Substitutions in a minibinder against a Prasinovirus resolvase/invertase-type recombinase

The target is a resolvase/invertase-type recombinase catalytic domain-containing protein from Prasinovirus.

Target sequence: MQSIGEQLTERLEIGLKRYGHGVIVDSDTREWGTPENSWINMAVEEFLDGIIYVVADYIRKGRESEAGMSDLEKRYGPREADDNGLIMFITKNYNDMESPKHKMLLWNLFNMLLSCSRF

Starting minibinder, 68 residues: SSNMTAEQAQDAAFLEMVKVLDEVAKLKASGKRAEGERVAQEFYDFVQAFQNGTPEEQVRLIEERLAQ

All structures and binding outcomes described here are predictions drawn from modeled interfaces, and none is measured.

Round 1 introduces K26E and V47N into the starting binder, and predicted binding is reduced. Binder V47, on helix 2, rests against target W107, whereas N47 gives up that contact for a hydrogen bond to target N111. Position 26, on helix 1, has no steady contact with the target as either residue. Other contacts shift, with binder F14 losing its backbone hydrogen bond to target Y94. The new polar contact may not repay the lost packing on the tryptophan, although K26E could also contribute. The starting design remains the incumbent.

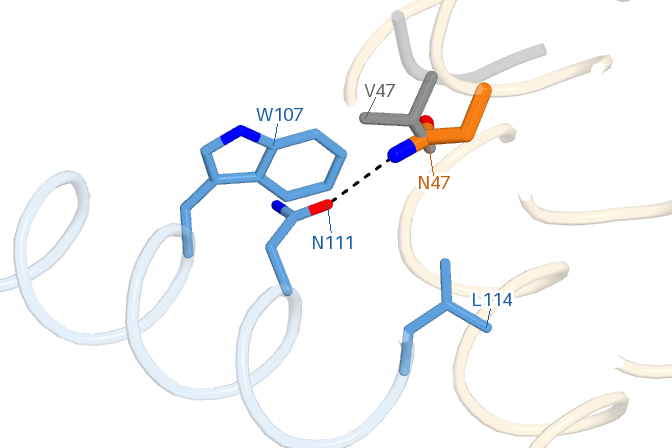
V47N is shown with target W107, N111 and L114, with the old side chain in gray, the new one in orange and target residues in blue. In every panel, a dashed line is a polar contact in that particular model; the text goes by what most predictions agree on, which may be fewer bonds.

Round 2 combines K28E with Y44F, and the design ranks far lower. In the incumbent, binder K28 donates a hydrogen bond to the backbone of target S117, and Y44 on helix 2 lies across target L114, S115 and R118. The variant cannot be placed on the target with confidence, so its contacts are unknown. Glutamate cannot replace lysine as a donor, and phenylalanine lacks the tyrosine hydroxyl, so either substitution could be responsible.

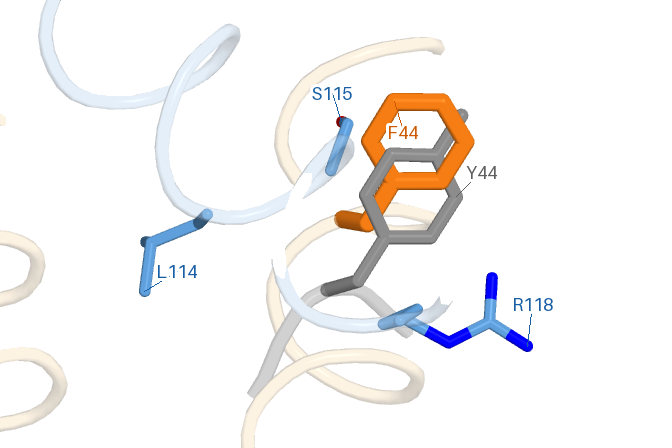
Y44F is shown with target L114, S115 and R118.

In round 3, V24L and V47N together are strongly disfavored by the calculation. Binder V24, on helix 1, only grazes target S117, while binder V47 supplies a nonpolar contact with target W107. No reliable arrangement of the complex emerges. The larger leucine might crowd its surroundings, and V47N now appears in two lower-ranked designs, but neither substitution is tested alone.

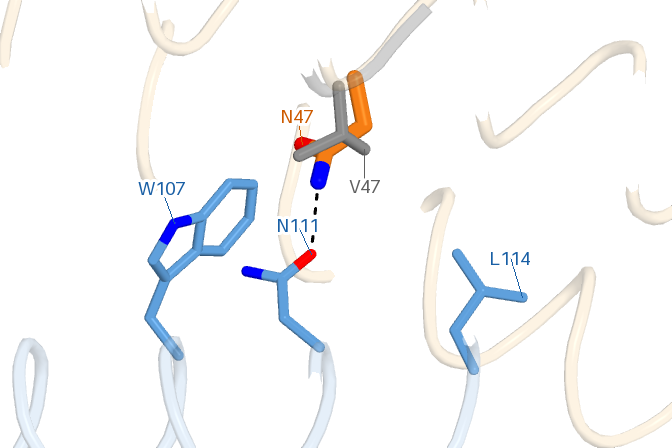
V47N is shown beside target W107, N111 and L114.

Round 4 tests A40L and Y44W, and predicted binding is much weaker. These binder positions lie one turn apart on helix 2, where A40 meets target S117 and Y44 covers target L114, S115 and R118. Both substitutions add bulk to the same helical face, which may leave too little room for the end of the target helix. The modeled placement is too uncertain to confirm such crowding.

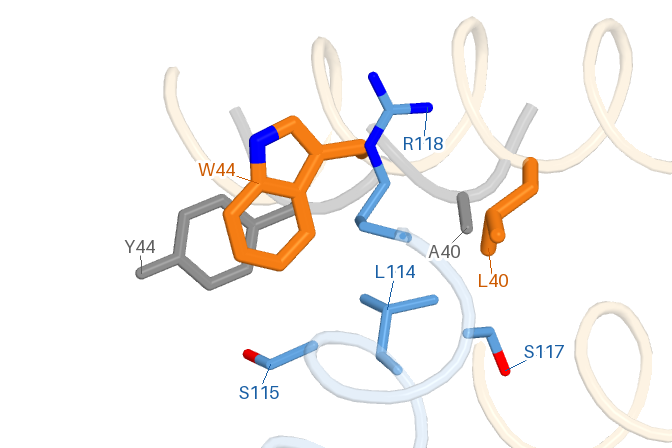
Y44W and A40L are shown with target L114, S115, S117 and R118.

Round 5 introduces Q41E and V47T, and predicted binding is improved. Binder E41 stays against target R118 and replaces the glutamine's hydrogen bond with a salt bridge. Binder T47 keeps the valine's contact with target W107 and adds a hydrogen bond to target N111. Threonine is branched like valine but carries a hydroxyl, which plausibly lets it serve both neighbors where asparagine serves only one. On helix 1, binder A13 also gains contact with target W107, while binder V18 leaves target Y94. This round cannot divide the credit, and both substitutions pass into the new incumbent.

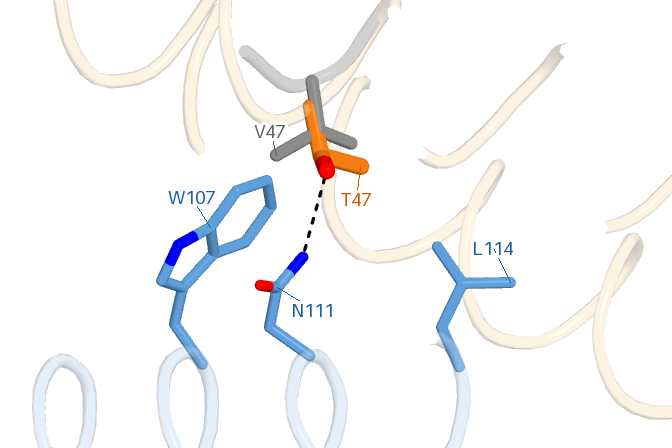
V47T is shown with target W107, N111 and L114.

With L21V and E37G in round 6, predicted binding is essentially unchanged. Binder L21, on helix 1, reaches target F110, L113 and L114, and the shorter valine keeps F110 and L113. Binder E37, on helix 2, leans on target F119, whereas glycine only brushes target S117, R118 and F119. Binder K28 and R33 also lose their hydrogen bonds to the target backbone. The contacts do not explain why these losses cost so little, and the incumbent is retained.

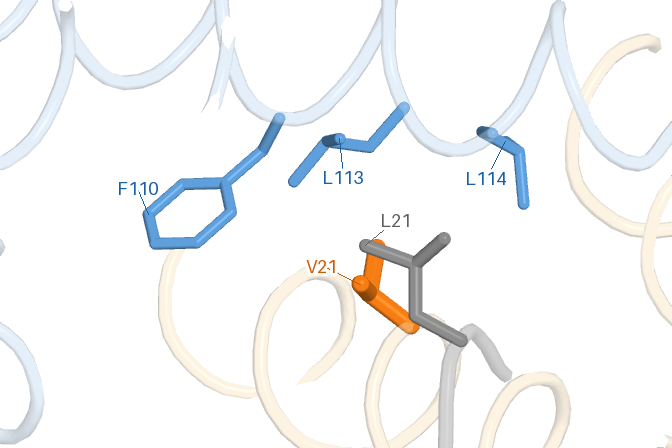
L21V is shown with target F110, L113 and L114.

Round 7 pairs R33A with E41Y, and the variant ranks far below the incumbent. Binder R33, on helix 2, forms a salt bridge with target E36 and a hydrogen bond to the backbone of target F119, while binder E41 pairs with target R118. Alanine and tyrosine can sustain neither charge pair, which may account for the result. The variant has no dependable placement from which to read new contacts.

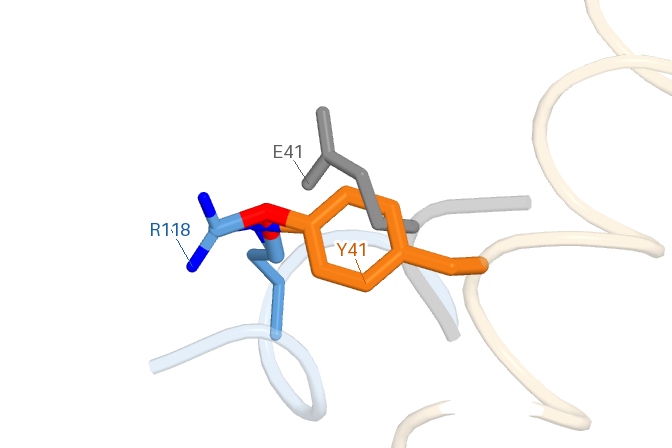
E41Y is shown with target R118.

Round 8 pairs E41Q with R65Y, and the variant ranks higher. The restored binder Q41 lies against target R118 and hydrogen-bonds to it in place of the salt bridge, and binder E37 gains contact with the same arginine. Position 65, on helix 3, makes no steady target contact before or after, so any effect there is probably indirect. The two substitutions are not separated, but a salt bridge at position 41 appears dispensable, which points toward T47 as the useful change in round 5. The incumbent now differs from the start by V47T and R65Y.

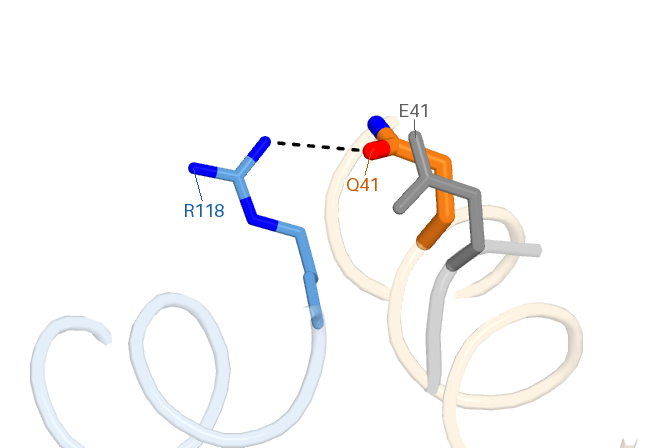
E41Q is shown with target R118.

Round 9 makes the single substitution E37I, which is favored by the calculation. Binder I37 touches target R118 and F119, just as the glutamate does, so the gain seems to lie in the character of the contact. A nonpolar side chain probably suits the phenyl ring and the aliphatic stem of the arginine, and it avoids the cost of partly burying a carboxylate. Relief of that cost might also have offset the losses seen with glycine in round 6. E37I is carried forward in the incumbent.

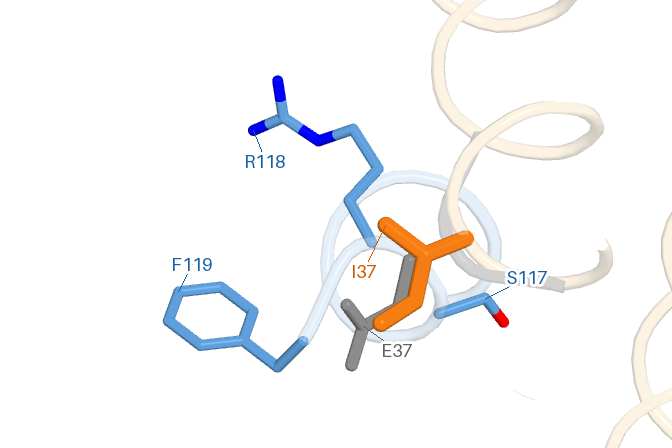
E37I is shown with target S117, R118 and F119.

Round 10 makes the single substitution A13P, and predicted binding is greatly reduced. Binder A13 sits against target W107, which proline hardly reaches. Nearby, binder D11 loses its salt bridge with target K103, and binder F14 exchanges target L106 for N95, K103 and M104. Proline lacks the backbone amide hydrogen that a helix uses, so a local distortion of helix 1 is a likely cause.

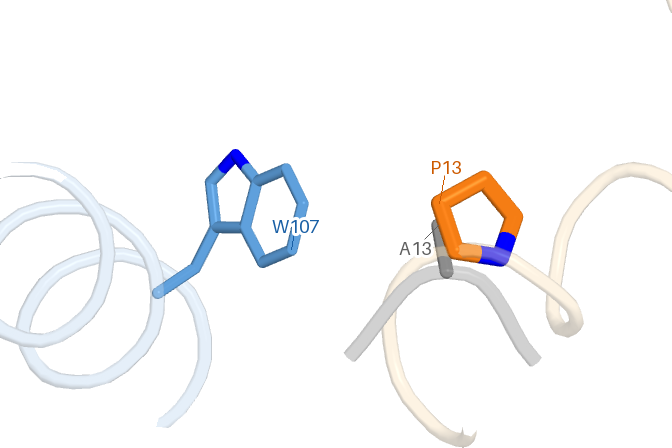
A13P is shown with target W107.

In round 11, F14V alone ranks far lower than the incumbent. The ring of binder F14, on helix 1, nestles among target Y94, L106 and W107. Valine still meets target Y94 and W107 and picks up F110, but it loses L106. A small branched side chain probably fills this largely aromatic site less completely than a phenyl ring. An added hydrogen bond from binder K28 to the backbone of target F119 does not compensate.

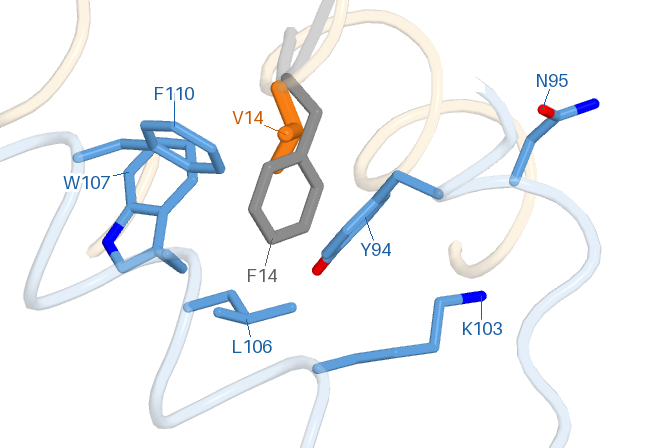
F14V is shown with target Y94, N95, K103, L106, W107 and F110.

Round 12 combines R33I and T47L, giving much weaker predicted binding. Binder I33 has no steady target contact, so the salt bridge to target E36 and the hydrogen bond to the target F119 backbone disappear. Binder L47 still touches target W107 but cannot hydrogen-bond to N111. Between the two sites, binder Q41 and Y44 also lose some packing. Helix 2 appears to depend on these polar anchors, although their separate shares are unresolved.

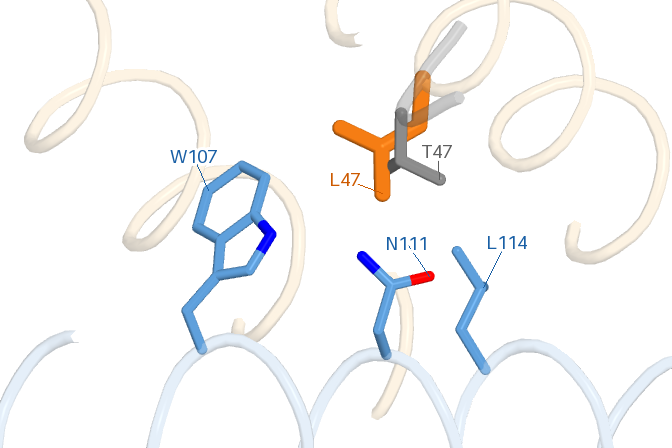
T47L is shown with target W107, N111 and L114.

L15Q and Y44I, tested in round 13, are strongly disfavored. Binder L15, on helix 1, has no steady target contact, and glutamine only skims target N95. Binder Y44 spans target N111, L114, S115 and R118 in the incumbent, whereas isoleucine retains only L114 and R118. Binder R33 also loses its salt bridge to target E36, and binder I37 and A40 part from target F119 and S117, respectively. Loss of the broad tyrosine ring may unseat this stretch of helix 2, though a contribution from L15Q is not excluded.

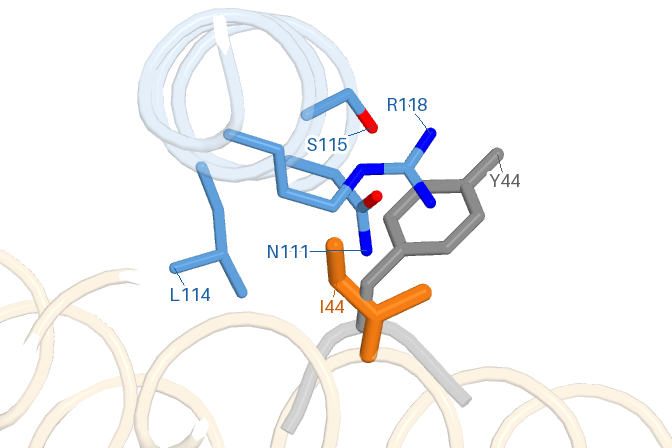
Y44I is shown with target N111, L114, S115 and R118.

Round 14 introduces Q41N and Q51E, and predicted binding is sharply reduced. Binder N41 still hydrogen-bonds to target R118, and binder E51, further along helix 2, still hydrogen-bonds to target W107, but each loses the close packing that glutamine makes with the same partner. Binder Y44 withdraws from target N111 and S115, and binder Q48 loses its hydrogen bond to N111. Asparagine may be too short to lie along the arginine, and a carboxylate may sit poorly against the indole ring. Keeping the hydrogen bonds at these two positions is evidently not enough.

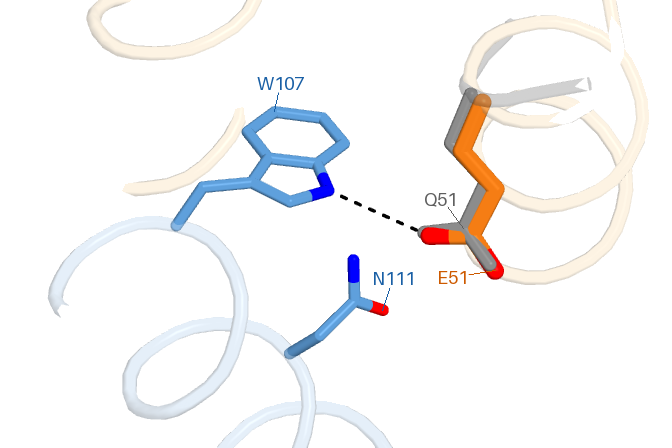
Q51E is shown with target W107 and N111.

Round 15 applies T47V alone, and the design ranks far lower. Binder V47 keeps the contact with target W107 and adds one with L114, but the hydrogen bond to target N111 is gone. Binder F14, V18 and Q41 also lose packing against target L106, F110 and R118, respectively. Because valine and threonine are nearly the same shape, this reversal isolates the hydroxyl and supports the inference that its hydrogen bond helps seat the binder.

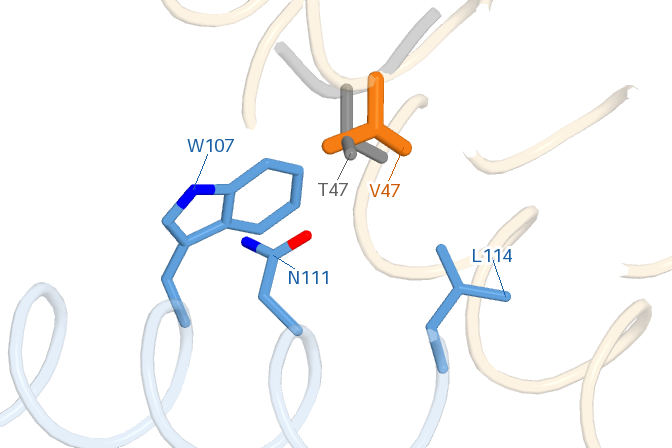
T47V is shown with target W107, N111 and L114.

Round 16 tests V18L with Q48E, and predicted binding is much weaker. Binder position 18, on helix 1, contacts target F110 as either valine or leucine. Binder Q48, on helix 2, hydrogen-bonds to target N111, whereas glutamate makes no lasting contact. Binder Y44 also loses target N111, binder Q51 loses its hydrogen bond to target W107, and binder Q41 no longer lies against target R118. A disturbed polar network around N111 is a plausible cause, but the extra bulk of L18 could also displace the binder.

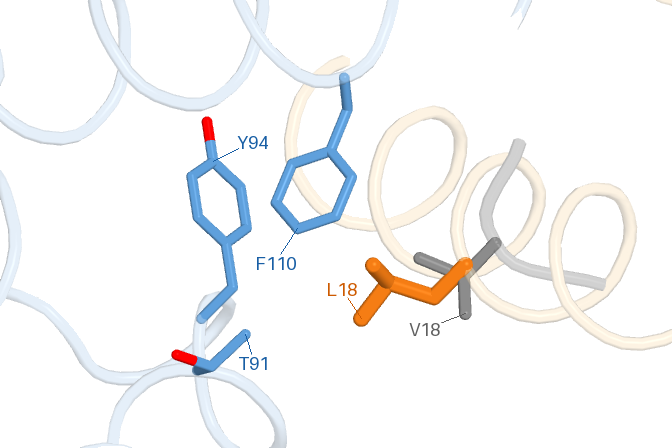
V18L is shown with target T91, Y94 and F110.

The best design overall is the incumbent from round 9, which carries E37I, V47T and R65Y. It ranks far higher than the starting design, and its interface is predicted with confidence.

Final sequence: SSNMTAEQAQDAAFLEMVKVLDEVAKLKASGKRAEGIRVAQEFYDFTQAFQNGTPEEQVRLIEEYLAQ

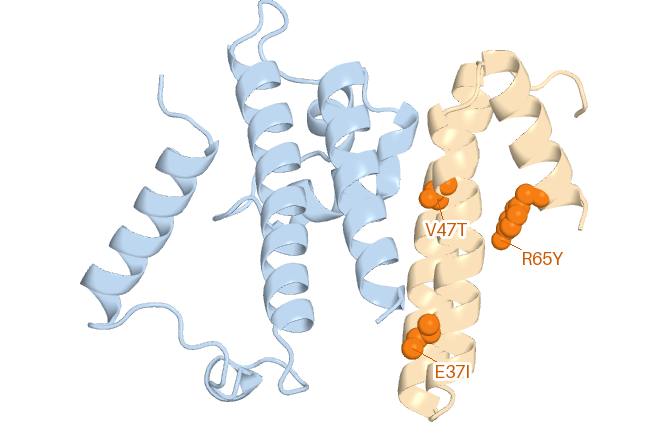
The whole final complex is shown with the target in pale blue, the binder in pale orange and the side chains that differ from the start as orange spheres.

The predictions favor a binder that lays two helices against the target segment from K103 to F119 and the adjacent Y94. Helix 1 supplies mainly nonpolar contacts, with an aromatic F14 among target Y94, L106 and W107, a helix-compatible A13 beside W107, and M17, V18 and L21 over the patch formed by target F110, L113 and L114. At its ends, binder D11 pairs with target K103 and binder K28 bonds to the backbone of target S117. Valine is tolerated at binder position 21, at least alongside E37G.

On helix 2, the clearest preferences, each resting on a single substitution, are for a nonpolar isoleucine at 37 against target R118 and F119, and for threonine at 47, which both touches target W107 and hydrogen-bonds to N111. Paired substitutions suggest, less directly, keeping arginine at 33 for target E36, a small residue at 40, tyrosine at 44 and neutral glutamines at 41, 48 and 51. The calculation disfavors proline at 13, and valine at 14 or 47. It also disfavors the designs that add bulk at both 40 and 44, remove the charge at 33, or place acidic residues at 28, 48 or 51.